Client: My target is an LSM domain-containing protein: MKRSELEKYLGKVVTIKLFDNDVITGELHKTGEERFRNDQNLYIPQKCYFLINPQSCLFKSSHVKKLTEGR

My starting nanobody is: EVQLLESGGGLVQAGDSLRLSCAASGRTSSIKQMGWFRQAPGKEREFVAAIASRNGRTYYADSVKGRFTISRDNAKNTVYLQMNSLKPEDTAIYYCAASRLYIVDPGLPGGPYDYWGQGTQVTVSS

Backbone model:
Amino acid sequence: MKRSELEKYLGKVVTIKLFDNDVITGELHKTGEERFRNDQNLYIPQKCYFLINPQSCLFKSSHVKKLTEGR
Amino acid sequence: EVQLLESGGGLVQAGDSLRLSCAASGRTSSIKQMGWFRQAPGKEREFVAAIASRNGRTYYADSVKGRFTISRDNAKNTVYLQMNSLKPEDTAIYYCAASRLYIVDPGLPGGPYDYWGQGTQVTVSS
Repeated sequence: MKRSELEKYLGKVVTIKLFDNDVITGELHKTGEERFRNDQNLYIPQKCYFLINPQSCLFKSSHVKKLTEGR
Repeated sequence: EVQLLESGGGLVQAGDSLRLSCAASGRTSSIKQMGWFRQAPGKEREFVAAIASRNGRTYYADSVKGRFTISRDNAKNTVYLQMNSLKPEDTAIYYCAASRLYIVDPGLPGGPYDYWGQGTQVTVSS
């Protein structure tokens, strides 16, 4: 999935199917934002994405096979 | 709150096998992924292998595919690295690492691993 398409969903709850068919759900965020400066695992990686509520997965846009807004 | 202890390193001949172990203790329920990294003298630390708790999926660096196998003993909170057909190029300090996140690309530079072991030396002589 292109980064520009994925980033339209930043801050939204999404359900993502990964390239290996694993399915994850949560609120979508991008790494490297200043609000995450105190969590090196969420601040130092560049061009990565993660979910919160619950926090469960770190991935790149290229790992996304399918995205649906909502749970 | 999580401690990782590696064991099984040593001095071996090219072509030999070794099995490394990494025992996790403490709040191990928070661990989503465990893996192995290695660092040779004068080189950057590089990814070797990882295993995810969520689905048991394994990951390998290209340099070790077909020779190394990562596995997990769920009852012991222990991860193993079976290293077969060892080469002098495999000489390094091997580090166990653990993450509170499932990392879809576990070879990321600067890897988002929260816990690290002290390392165990593997030396492969020709």

How does it sit?

Consultant: Numbering each chain sequentially, the binder's CDR3 lies along a target strand. Tyr102 makes backbone hydrogen bonds with target Ser56 and Leu58, and Val104 with Leu58. In CDR2, Arg54 and Arg57 form salt bridges with target Asp22 and Asp20. Nothing here is measured in a lab; structures and outcomes alike come from computation. Each trial is compared with the parent sequence, the best design so far.

Client: I can only fund improvements in binding. Does L101M qualify?

Consultant: It doesn't; predicted binding is flat. In CDR3, Leu101 rests against target Gln55, whereas flexible Met reaches Leu42, Phe50 and the Ser56 to Leu58 stretch. Broader contact brings no evident gain here.

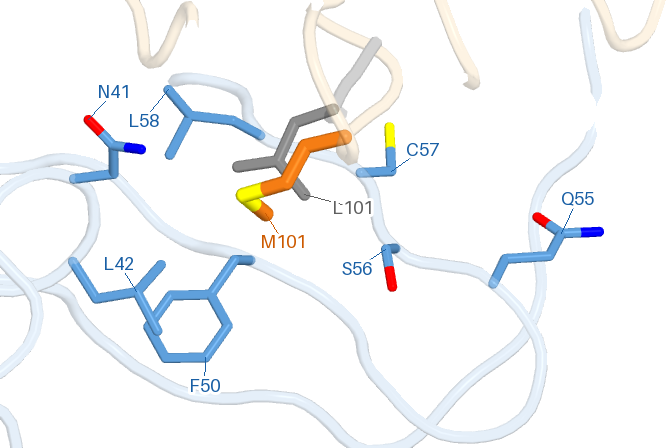
L101M near target Leu42, Gln55 and Leu58, with the old side chain gray, the new one orange and target residues blue. Here and below, any dashes link polar atoms that lie close in one sampled model; the discussion ignores those that don't recur across predictions.

Client: Up, down or flat after L101F+D114T?

Consultant: Flat, as modelled. Phe101 trades target Gln55 for Leu42, Phe50, Ser56 and Cys57. Further along CDR3, Thr114 preserves Asp114's hydrogen bond to target Asn41.

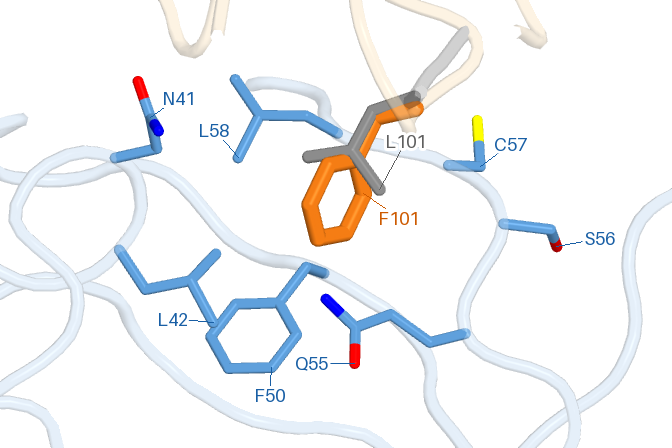
L101F beside target Leu42, Phe50, Gln55 and Cys57.

Client: Is R54H+D114L worse than the parent sequence?

Consultant: Yes, it is predicted to be worse, with no reliable placement. Arg54 pairs with target Asp22 and hydrogen-bonds to the Val23 backbone, but His is shorter and mostly neutral. Leu114's side chain cannot hydrogen-bond to target Asn41. Either could matter.

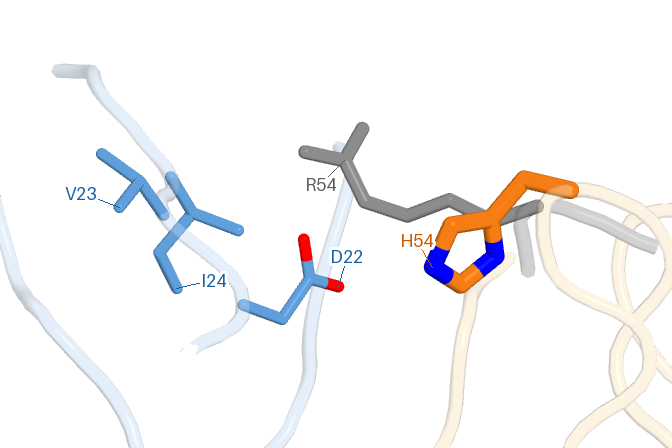
R54H laid onto the earlier design's pose, near target Asp22 and Val23.

Client: Would V104A strengthen the grip?

Consultant: No, the predicted grip weakens and the pose becomes uncertain. Val104 nestles among target Leu18, Phe19, Phe59 and His63. Ala can still offer backbone hydrogen bonds, but probably underfills this largely hydrophobic pocket.

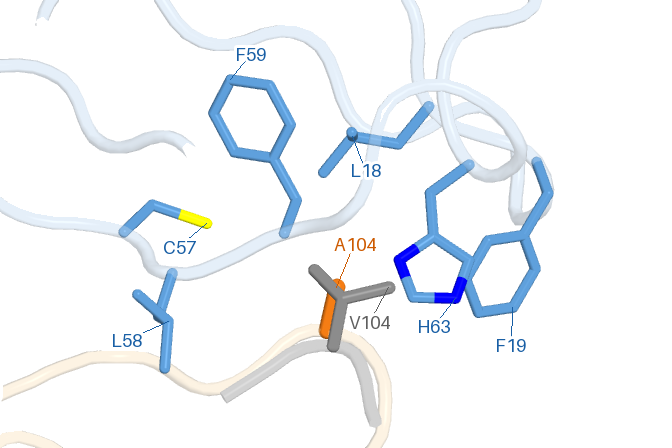
V104A among target Leu18, Phe19, Phe59 and His63.

Client: Does R54V+Y113H make a better or worse binder?

Consultant: A worse one, computationally, without a dependable pose. Val54 lacks the charge to pair with target Asp22. CDR3's Tyr113 only grazes target Asn41, but its replacement could also contribute.

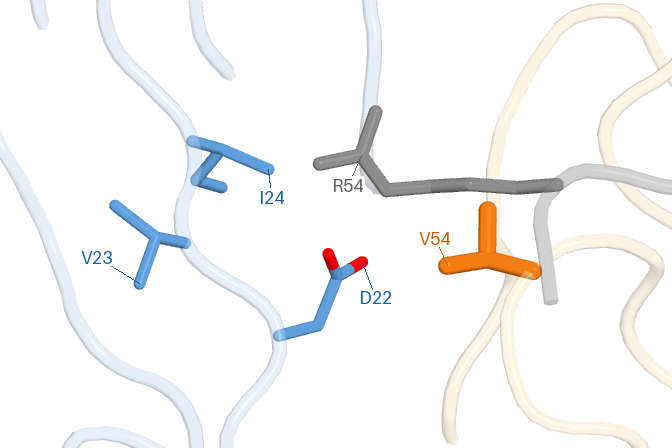
R54V beside target Asp22 and Val23.

Client: Does R54F merit my budget?

Consultant: It doesn't; expected binding falls, and the docking is unresolved. This edit isolates position 54. Phe supplies bulk without charge or hydrogen-bond donors, suggesting that Arg's polar contacts with target Asp22 and Val23 matter.

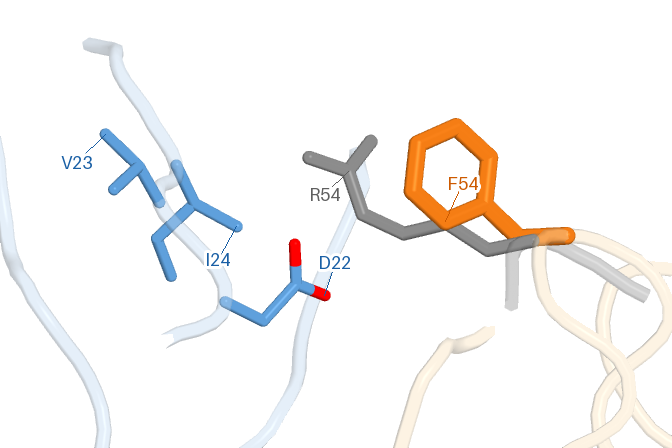
R54F laid onto the earlier design's pose, near target Asp22 and Val23.

Client: Which way does binding move with Y102M?

Consultant: Down, in the prediction, with no trustworthy pose. Besides pairing through its backbone, Tyr102 leans on target Cys57. Its rigid ring may steady that pairing in a way Met cannot.

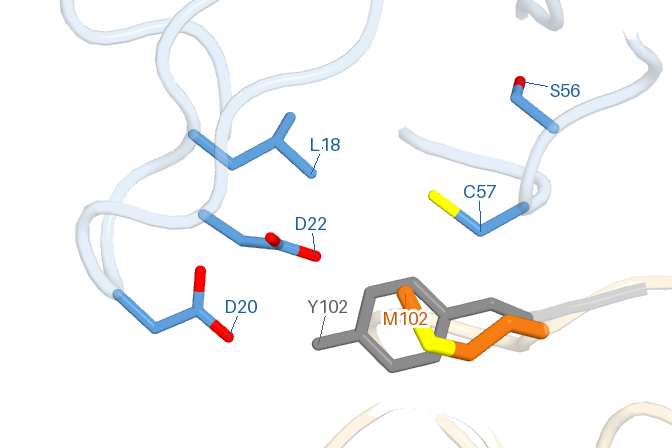
Y102M near target Asp22, Ser56 and Cys57.

Client: Does Y59W+Y102I+P112Q bind worse than the parent sequence?

Consultant: Yes, the model rates it worse and cannot place it securely. CDR2's Tyr59 has no stable target contact, Ile102 removes the ring beside target Cys57, and Gln112 replaces a rigid CDR3 proline touching target Asn41 and Leu58. Their effects can't be separated.

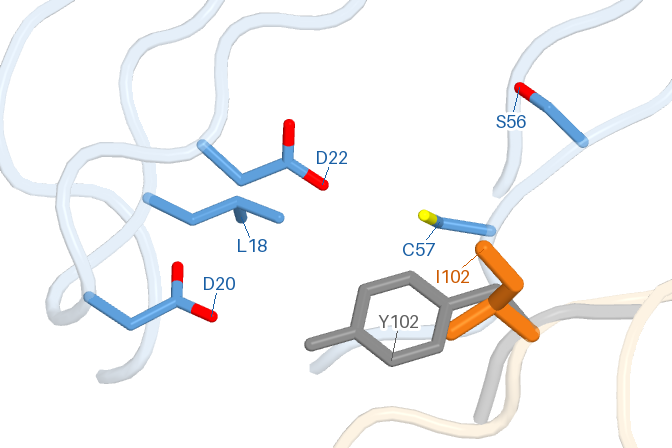
Y102I near target Asp22, Ser56 and Cys57.

Client: Would I103M tighten the hold?

Consultant: No, the computed hold loosens, leaving the pose in doubt. Ile103 only brushes target Leu58, so contacts explain little. Its branched side chain may favor the extended shape of this CDR3 segment.

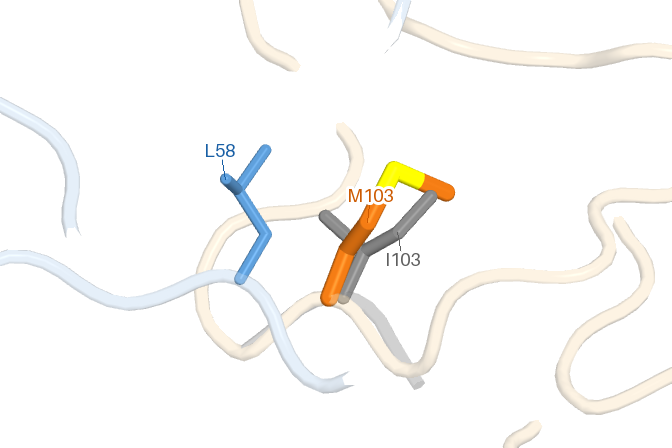
I103M beside target Leu58.

Client: Better or worse with R100F?

Consultant: Worse, as predicted, and no convincing pose emerges. CDR3's Arg100 makes only marginal contact with target Asp39, but a positive charge plausibly suits that acidic neighbor better than Phe does.

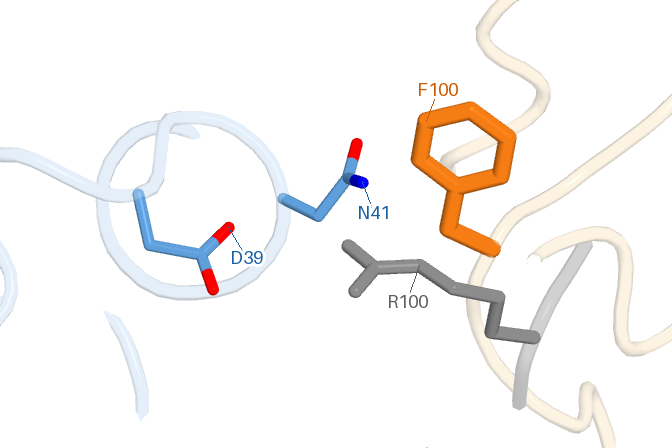
R100F near target Asp39 and Asn41.

Client: Does R54K+L108I qualify for funding?

Consultant: It doesn't; modelled binding drops, with an uncertain arrangement. Lys54 retains the charge for target Asp22 but lacks Arg's reach and forked tip. Ile108 reshapes the CDR3 side chain touching target Cys48. Either may be responsible.

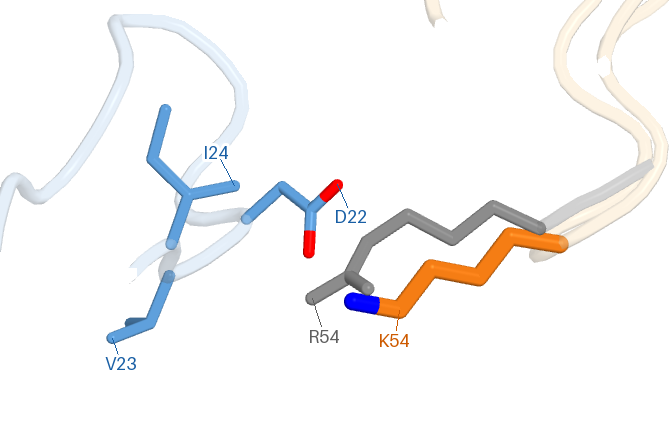
R54K laid onto the earlier design's pose, near target Asp22 and Val23.

Client: Up, down or flat for L101M+G111W+D114N?

Consultant: Up, by prediction, so this becomes the parent sequence. Met101 leaves target Gln55 for Leu42 and Ser56 to Leu58. CDR3's Gly111 scarcely meets target Asn41, whereas Trp111 covers Cys48 and Leu58. Asn114 keeps the Asn41 hydrogen bond. Meanwhile, binder Pro112 shifts from target Leu58 to Pro45, and binder Leu108 releases Cys48. Trp's broad ring plausibly helps, but isn't tested alone.

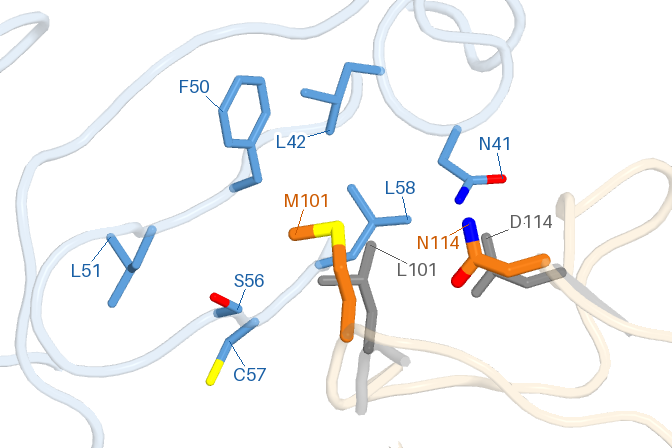
L101M and D114N near target Asn41, Leu42 and Leu58.

Client: Is M101L worse than this parent sequence?

Consultant: Yes, it is computed to be worse. Leu touches target Asn41, Ser56 and Leu58, but loses Met's contacts with Leu42 and Cys57. Met's reach appears useful in this background, although it makes no clear difference in the starting one.

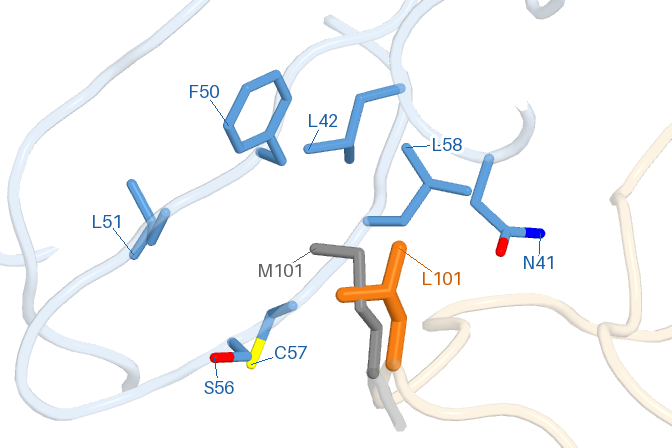
M101L near target Asn41, Leu42, Cys57 and Leu58.

Client: Would Y113R+N114D strengthen the grip?

Consultant: Yes, the predicted grip strengthens greatly, and both edits carry forward. Tyr113 has no persistent target contact, while Arg113 makes a hydrogen bond involving backbone with Gln40, in a target helix. Asp114 bonds to target Asn41 just as Asn does, and binder Pro112 loses touch with Asn41. These modest changes don't fully explain the gain or single out either edit.

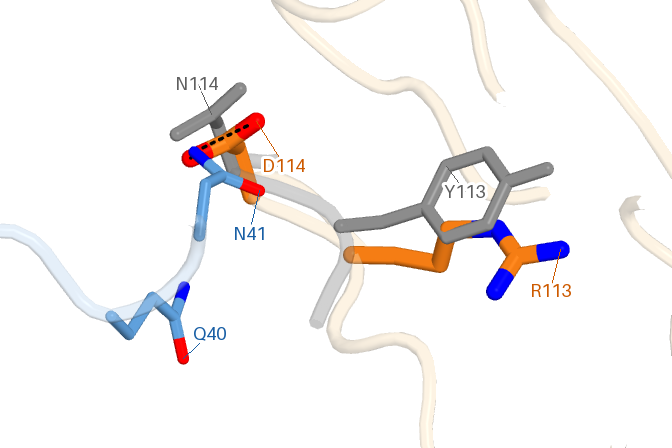
Y113R and N114D beside target Gln40 and Asn41.

Client: Does M101F give a better or worse binder?

Consultant: A better one, as modelled, and it becomes the parent sequence. Like Met, Phe contacts target Asn41, Leu42 and Ser56 to Leu58, while binder Pro112 gains Asn41 and Ile44. The ring may fill the same site more snugly. The flat L101F+D114T result suggests that this depends on its neighbors.

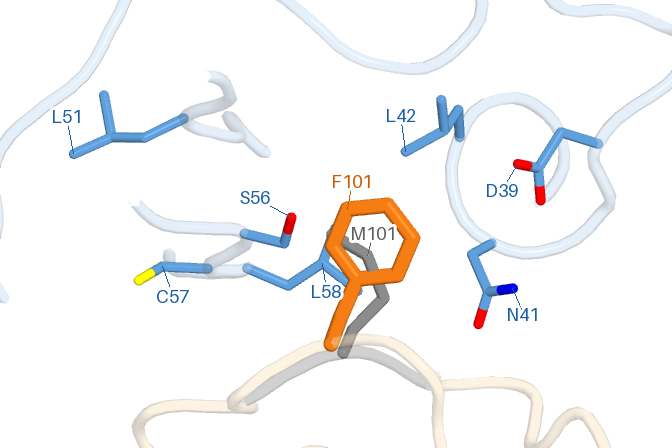
M101F among target Asn41, Leu42, Cys57 and Leu58.

Client: Is S99A+W111Y worth my budget?

Consultant: It isn't; predicted binding falls sharply. In CDR3, Ala99 loses Ser's faint contact with target Asn41. Tyr111 keeps target Pro45, Cys48 and Leu58, but not Trp's reach to Phe59 and Lys60. Binder Tyr102 loses a hydrogen bond to target Asp22, and Pro112 leaves Asn41. New packing by binder Arg57, Phe101 and Val104 doesn't compensate. The smaller ring is a plausible cause, though S99A could contribute.

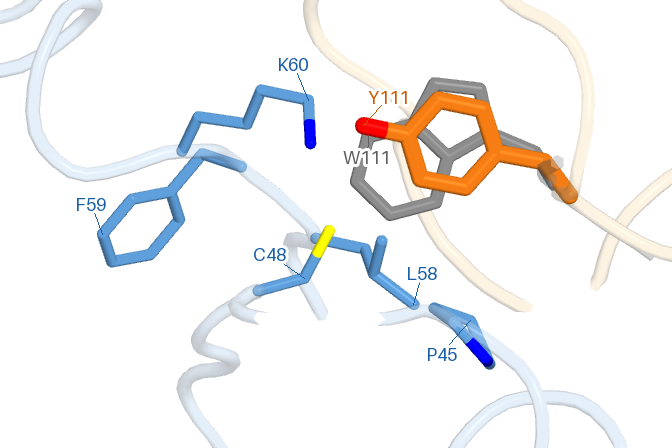
W111Y near target Pro45, Cys48, Leu58, Phe59 and Lys60.

Client: Which design is best overall?

Consultant: The one carrying L101F+G111W+Y113R, with Asp114 restored. Its modelled interface is confident, and its predicted binding is far better than the start's. Its sequence is: EVQLLESGGGLVQAGDSLRLSCAASGRTSSIKQMGWFRQAPGKEREFVAAIASRNGRTYYADSVKGRFTISRDNAKNTVYLQMNSLKPEDTAIYYCAASRFYIVDPGLPGWPRDYWGQGTQVTVSS

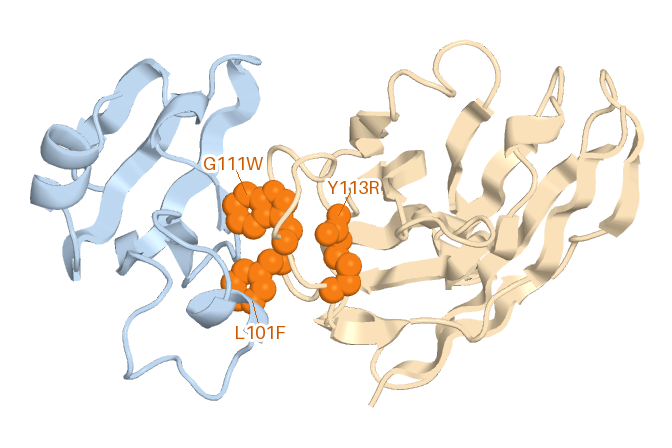
The final complex, with the target pale blue, the binder pale orange and side chains that differ from the start as orange spheres.

Client: What does this target want from a binder?

Consultant: The predictions favor a CDR3 that pairs with the target's Ser56 to Leu58 backbone and surrounds it with hydrophobic side chains. That means Phe101 toward target Leu42, Tyr102 against Ile24 and Cys57, branched Ile103 by Leu58, and Val104 in the Leu18, Phe59 and His63 pocket. Trp111 and Pro112 extend the cover toward the target's Pro45 loop and the adjoining helix.

They also favor positive charges facing the target's acids: Arg54 at Asp22, Arg57 at Asp20 and Arg100 at Asp39. Binder position 114 suits a hydrogen-bond partner for target Asn41. Arg113 with Asp114 is favored as a pair, even though Arg113 has no steady contact in the final model and Asp114 lies near the like charge of target Asp39.

They argue against replacing Arg54 or Arg100, removing the ring at 102, and shrinking 104 or, less certainly, 111. Avoid assuming that a lightly touching residue is free to change, or that broader contact alone improves predicted binding.